Designing a minibinder against a MaoC-like domain protein

The surface covered by the binder lay on a MaoC-like domain-containing protein from Hyphomicrobiales. It consisted of an exposed strand edge and the helical face beside it, where small alanines sat among longer charged and hydrophobic side chains.

Target sequence: MHESDIAAFVALSGDDYEAHTDAEVMASSSFGGIIAHGALLVGYMSAAGTKAIRLARERGNDCTPVALGYDRLRFVAPVFPGDELKVTYEVKSVDMERRRSLADVVITNQSGTTVAVAEHVMKWLPK

Starting binder, 75 residues: NDEELAELTETVEDTRAELRALLREVKKLKNVEVQYKPKVELNVNSGSYVLIDTIIIKDKNGKIIKIIVVIIYVQ

A model of the two together, with the target as the first chain:
């Protein structure tokens, strides 16, 4: 996680709350520094999902994927500038009648600490 | 059980071309059900990732007869 990613998300989203922008205020907080937006982390979950889509296409799936949403999305630890994040996107079930897949999504930092969790629901439309 | 599943499991670290060749051979199998359980591990800072495709082959009764774990490292 680069500090510039946080600044880019502030500029993109307009979410300039002081937890993400004011290092002096946050230095005296219980966090000890600025933290990344929880919503920014969902963007990384989406990037991992794209890799899973490409793998499905290599297996011959010609369907059009549509992300329906994230269920039970939780931000469970702060993310600081300099943190090294890993997104694990793991498909757990596929409902062929409803044309949906369900994946567990977990983000961990360099210490193995979980920082975010969700379930990702994908719909697969026929071409 | 875990020991039976381990004996049925083959792990392959491979390229995408070798994955495609493997998938062509799997599609030739008759009277089997094939299940795919894909997993992605994405490093946010570098953009590198690992694709882990677990291919589970079952007979017509639903018994697992083979598991192939394909691991692809992408820069």
């Amino acid at each position: 996680m680069h500090e510039s990613d946080i600044a880019a998300f502030v500029a993109l989203s307009g979410d300039d709350y002081e937890a993400h922008t004011d290092a002096e205020v946050m230095a005296s907080s219980s966090f000890g520094g600025i933290i990344a937006h929880g919503a920014l982390l969902v963007g990384y979950m989406s990037a991992a999902g794209t890799k899973a889509i490409r793998l499905a296409r290599e297996r011959g799936n010609d369907c059009t994927p549509v992300a329906l949403g994230y269920d039970r999305l939780r931000f469970v630890a702060p993310v600081f500038p300099g943190d090294e994040l890993k997104v694990t996107y793991e498909v757990k079930s596929v409902d062929m009648e409803r044309r949906r897949s369900l994946a567990d999504v977990v983000i961990t930092n360099q210490s193995g600490t979980t920082v975010a969790v969700a379930e990702h629901v994908m719909k697969w439309l026929p071409k | 059980n875990d020991e039976e599943l381990a004996e049925l499991t083959e792990t392959v670290e491979d390229t995408r071309a070798e994955l495609r060749a493997l998938l062509r051979e799997v599609k030739k199998l008759k009277n089997v059900e094939v299940q795919y359980k894909p997993k992605v591990e994405l490093n946010v800072n570098s953009g590198s990732y690992v694709l882990i495709d677990t291919i589970i082959i079952k007979d017509k009764n639903g018994k697992i007869i083979k598991i192939i774990v394909v691991i692809i490292y992408v820069q």

All structures and binding outcomes here came from prediction, and none was measured.

In the starting model, the binder's second strand ran along the target's edge, with P38, V40, L42 and the loop residue V44 making backbone hydrogen bonds to target V91, Y89, V87 and L85, respectively. The binder's second helix and third strand met the target's helical face around K51, L55, E58 and R59. Each design below edited the incumbent, meaning the best binder up to that point.

Introducing Y36->R/Y49->R into the binder greatly decreased its predicted affinity. Y36 in the second strand had rested against target R59, and Y49 in the third against target K51. The variant could not be placed reliably on the target. Both edits put a positive charge where an aromatic ring had met a positive side chain, so repulsion was a plausible cause.

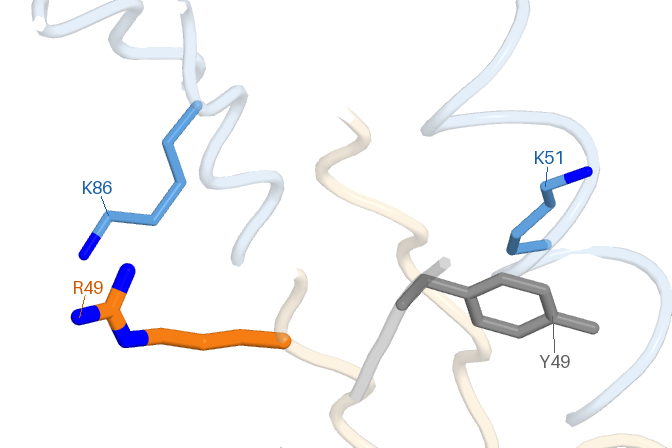
Y49->R near target K51 and K86, with the variant laid onto the earlier pose, the old side chain gray, the new one orange and target residues blue. Only one of the repeated predictions is pictured each time, with dashes for its possible hydrogen bonds; the text follows the consensus of the predictions, so the two can differ.

E41->D/N45->R was a probable large impairment of binding. E41 in the second strand had only grazed target K86, V87 and T88, whereas the loop residue N45 had hydrogen-bonded to the backbone of target M1 and D83 and touched E84. Again no trustworthy pose emerged. A long arginine may have been unable to replace the compact asparagine, although the two edits were not separated.

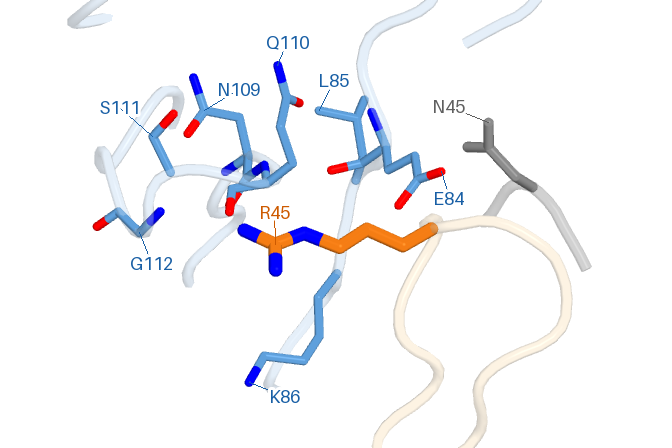
N45->R, laid onto the earlier pose, near target E84, L85, K86 and N109 through G112.

With D53->L, binding was likely to be better, and this design became the incumbent. D53 in the third strand had touched target L55 and formed a salt bridge with R59. Leucine gave up the charge pairing but lay against R59, while binder L51 gained contact with target L55 and binder N45 a hydrogen bond to the backbone of target L85. Arginine has a long hydrocarbon stem, and covering it was apparently worth more here than pairing with its charge.

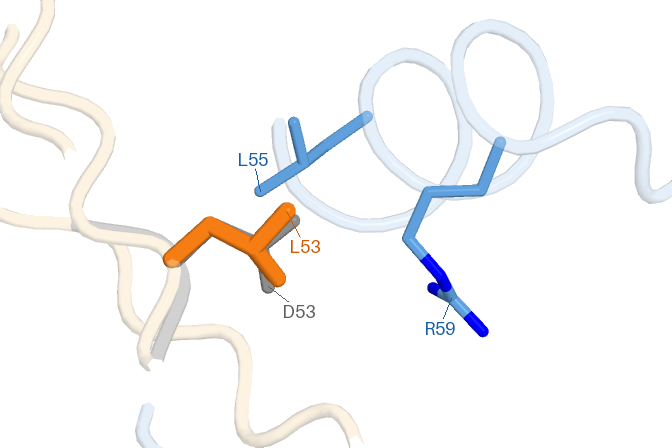
D53->L beside target L55 and R59.

What V40->I/L51->I did to predicted binding was essentially nothing, so the incumbent stayed. In the second strand, I40 kept valine's contacts with target K51 and A52 and its backbone bond to Y89, and also reached A48. In the third, I51 still met target L55. Binder N45, however, lost its bonds to target D83 and L85. These conservative swaps seemed tolerated, with no net benefit.

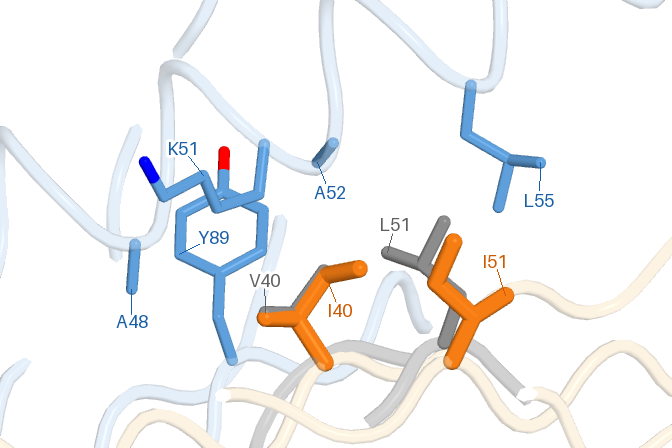
V40->I/L51->I among target A48, K51, A52, L55 and Y89.

Y36->W/E41->N seemed to hurt modelled binding and was dropped. Tryptophan lay against target R59 as tyrosine had, N41 made a new hydrogen bond to target T88, and binder P38 reached target A52. Yet binder L53 lost R59, and binder N45 lost its bonds to target D83 and L85. The losses elsewhere may have outweighed the local gains.

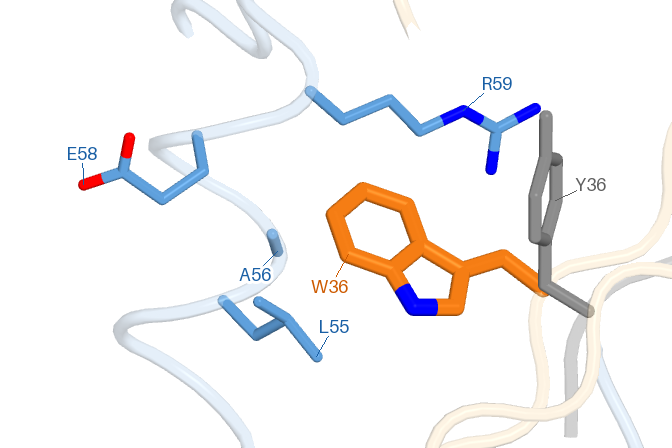
Y36->W near target L55, A56, E58 and R59.

When R16->L/P38->I was introduced, predicted binding improved, and both edits were carried forward. In the second helix, L16 replaced a salt bridge to target E58 with simple contact. In the second strand, proline had met only target V91, whereas isoleucine kept that contact and the backbone bond and also reached A52, L55 and A56. Binder L51 gained target K51, while binder L53 lost R59. Filling the hydrophobic space between the target's helix and strand was an attractive explanation, but neither edit was tested alone.

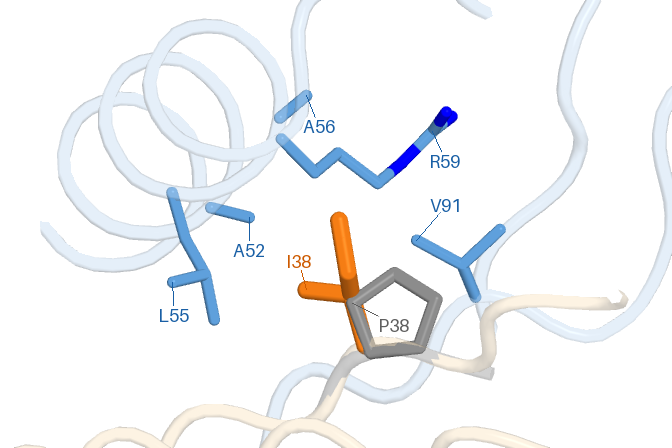
P38->I among target A52, L55, A56, R59 and V91.

Introducing L42->F left predicted affinity about the same, and the incumbent was retained. Leucine in the second strand had covered target A47 and A48 and made a backbone bond to V87. Phenylalanine did all this and also pressed against K51 and V87. There was evidently room for a ring, but the wider contact brought no clear reward.

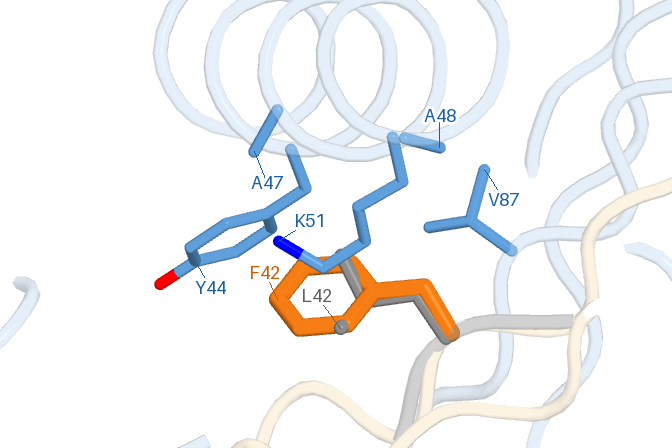
L42->F near target Y44, A47, A48, K51 and V87.

D14->L/L42->F was a probable improvement in binding and became the incumbent. F42 made the same contacts as in the previous design, and binder L51 lost target K51. Neither aspartate nor leucine at binder position 14 held a lasting contact with the target. Since L42->F alone had been neutral, the gain pointed to D14->L, by itself or in combination. The contacts did not explain it, though an effect on the binder's own fold was possible.

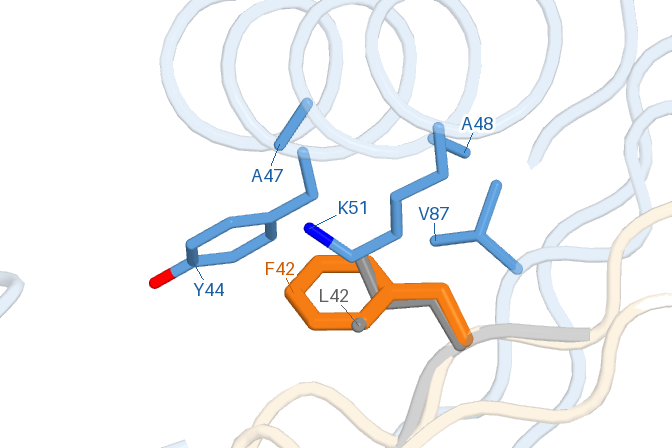
L42->F, here made together with D14->L, near target Y44, A47, A48, K51 and V87.

With R20->Y/Y36->F, binding was likely to be poorer, and the pair was set aside. R20 in the second helix had formed a salt bridge with target E58. Tyrosine touched and hydrogen-bonded to E58 instead, and binder L16 lost contact with it. F36 still lay against target R59, and binder L51 regained target K51. The cost could have come from the lost charge pair, the missing hydroxyl at position 36, or both.

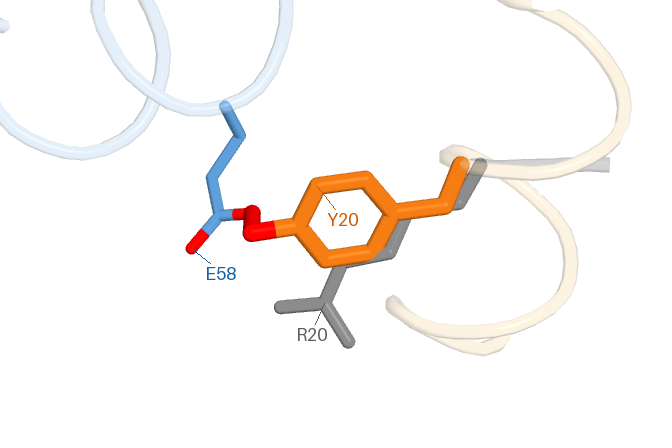
R20->Y beside target E58.

L53->M did essentially nothing to modelled binding and was not adopted. In this incumbent, L53 reached both target L55 and R59, while methionine kept only L55. Meanwhile binder R20 and L23 settled against target E58, and binder K27 hydrogen-bonded to the backbone of R59. Either hydrophobic side chain appeared to serve, perhaps because the binder's helix made up the difference.

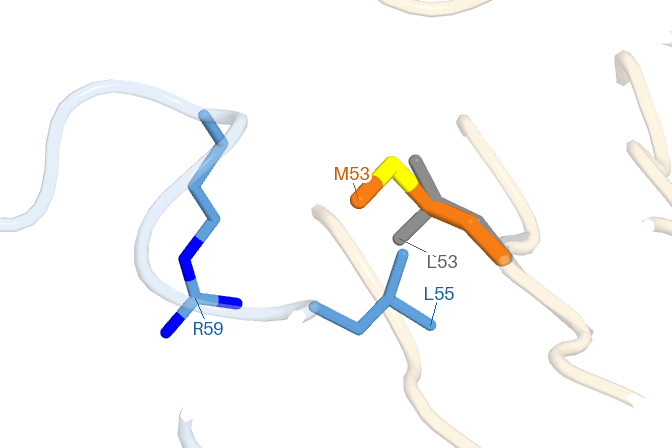
L53->M beside target L55 and R59.

I38->F/V44->L seemed to hurt predicted binding severely and was rejected. F38 kept target L55, A56 and V91 and reached R59, but lost A52. In the loop, L44 added target V87 to valine's contacts with target Y44 and L85. Both backbone bonds survived, but binder L53 lost target L55. One or both larger side chains may have been too bulky for a close fit.

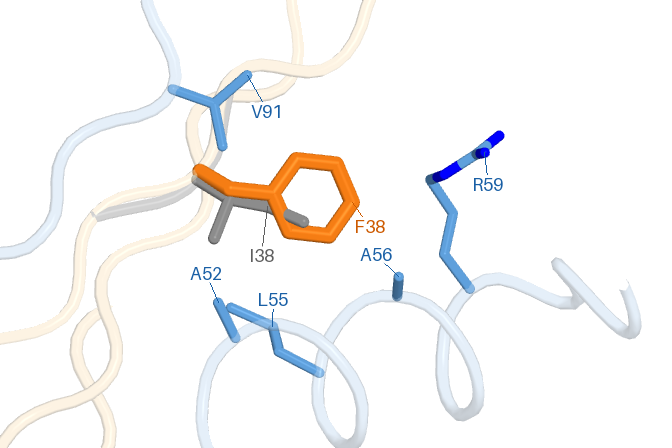
I38->F among target A52, L55, A56, R59 and V91.

When K27->F/K39->S was introduced, predicted binding weakened, so the incumbent stood. K27 in the second helix had only brushed target R59, and phenylalanine found no steady partner. K39 in the second strand had stretched across target T88 and E90, but serine reached only E90. Lysine's length, and its positive charge near a glutamate, probably suited this spot better, though the helix edit could also have contributed.

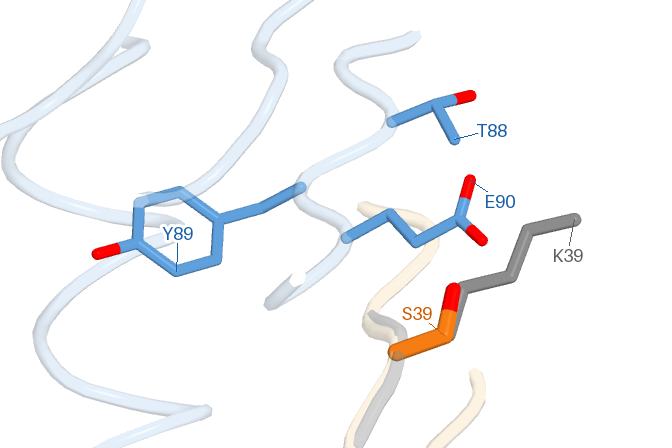
K39->S beside target T88, Y89 and E90.

Introducing V40->N/Y49->W greatly decreased predicted affinity, and neither edit was kept. N40 retained the backbone bond to target Y89 and added a hydrogen bond to the backbone of A48, but gave up valine's contacts with K51 and A52. W49 spread from target K51 onto A47 and A48, and binder F42 lost all three. Fresh contacts from binder E41 and L51 did not compensate. The tryptophan may have crowded out F42, while asparagine brought a polar group into a hydrophobic seam.

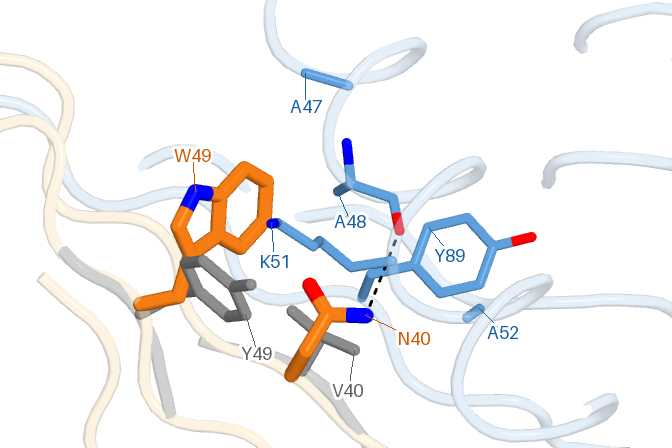
V40->N/Y49->W among target A47, A48, K51, A52 and Y89.

L19->F/K39->A was a probable impairment of binding and was discarded. In the second helix, F19 turned a glancing contact with target L55 into a firm one, but binder L16 lost target E58. A39, like the earlier serine, kept target E90 and lost T88. That recurring loss strengthened the case for a long side chain at position 39, without isolating it.

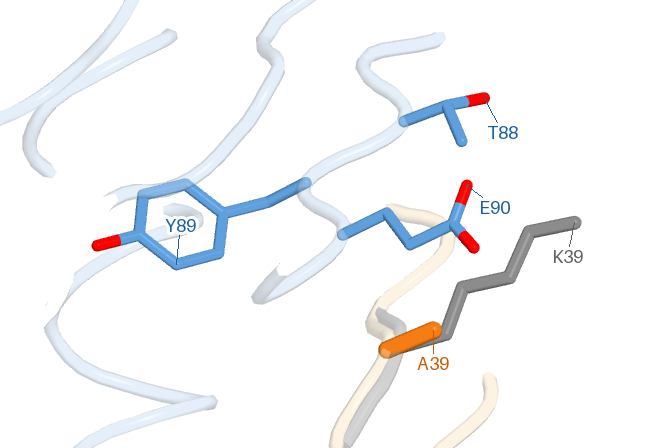
K39->A beside target T88, Y89 and E90.

With L19->D/L53->Q, binding was likely to be far poorer, and the incumbent was unchanged. D19, replacing a leucine that had skimmed target L55, formed a salt bridge with target R59. Q53 touched and hydrogen-bonded to R59 but let go of L55. Binder Y36 then lost R59, and binder I38 lost target A52 and A56. As with the original D53, polar partners for this arginine seemed a poor substitute for hydrophobic cover.

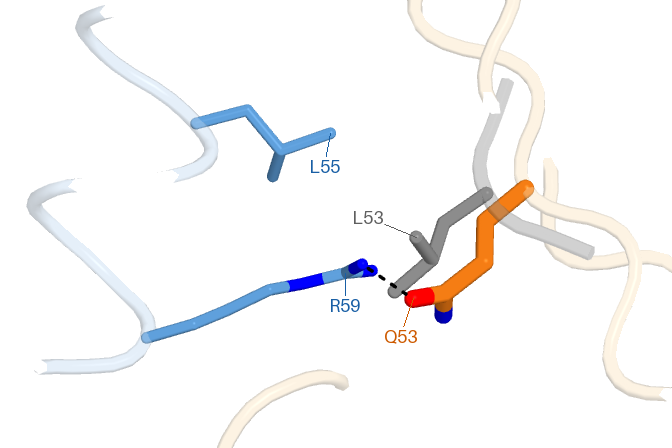
L53->Q beside target L55 and R59.

The reversion F42->L did essentially nothing to predicted binding, so F42 stayed. Leucine gave up the side-chain contacts with target K51 and V87 but kept A47, A48 and the backbone bond. Because L14 was still present, this result supported crediting the earlier gain to D14->L rather than to the ring.

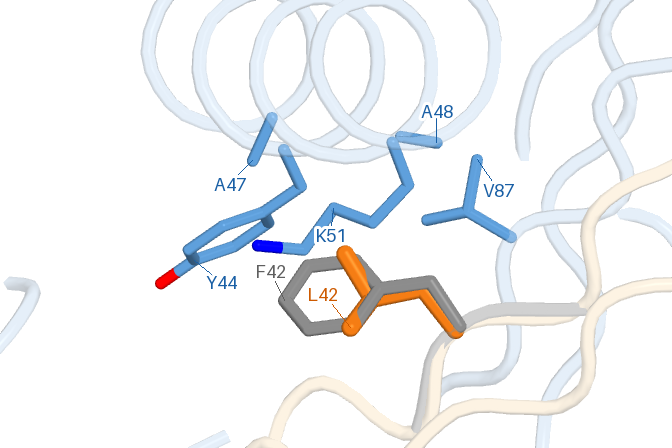
F42->L near target Y44, A47, A48, K51 and V87.

V40->N/E41->V seemed to hurt modelled binding and was not kept. N40 again traded contact with target K51 and A52 for a hydrogen bond to the backbone of A48. V41 leaned on target K86, which glutamate had only grazed, and binder K39 lost target T88. Asparagine at position 40 had now fared badly alongside different edits, suggesting that the seam needed a nonpolar residue.

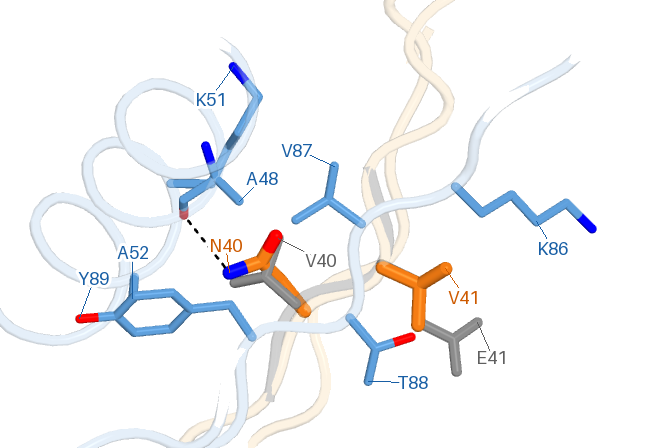
V40->N/E41->V near target A48, K51, A52, K86, V87, T88 and Y89.

The best design overall therefore carried D14->L/R16->L/P38->I/L42->F/D53->L. It was predicted to bind far better than the start, with a confidently modelled interface.

Final binder: NDEELAELTETVELTLAELRALLREVKKLKNVEVQYKIKVEFNVNSGSYVLILTIIIKDKNGKIIKIIVVIIYVQ

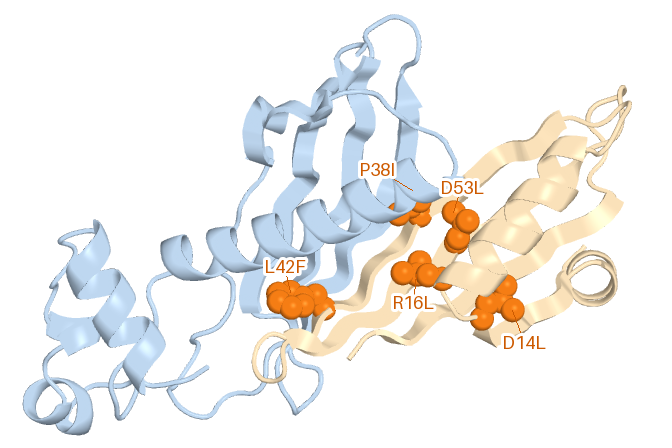
The final complex, with the target pale blue, the binder pale orange and side chains that differ from the start as orange spheres.

For this target, the predictions favored a binder strand paired with the edge from L85 to V91 and presenting hydrophobic side chains to the neighboring helix. On the binder, that meant isoleucine at 38, valine or isoleucine at 40, leucine or phenylalanine at 42, and valine at 44. Around target L55 and R59 they favored nonpolar cover, with leucine or methionine at binder position 53, supported by L23, Y36 and L51. The best design also held binder L16 and R20 against target E58, K39 across target T88 and E90, N45 at the target's loop backbone, and Y49 against target K51. Leucine at binder position 14 appeared to help without touching the target.

The predictions disfavored arginines facing the target's positive residues, polar residues at binder positions 19, 40 and 53, short side chains at 39, replacement of N45 by arginine, and extra bulk at 36, 38, 44 and 49. Most of these warnings came from paired edits and remained inferences. A new hydrogen bond or salt bridge repeatedly failed to improve predicted binding when the surrounding hydrophobic contact was lost.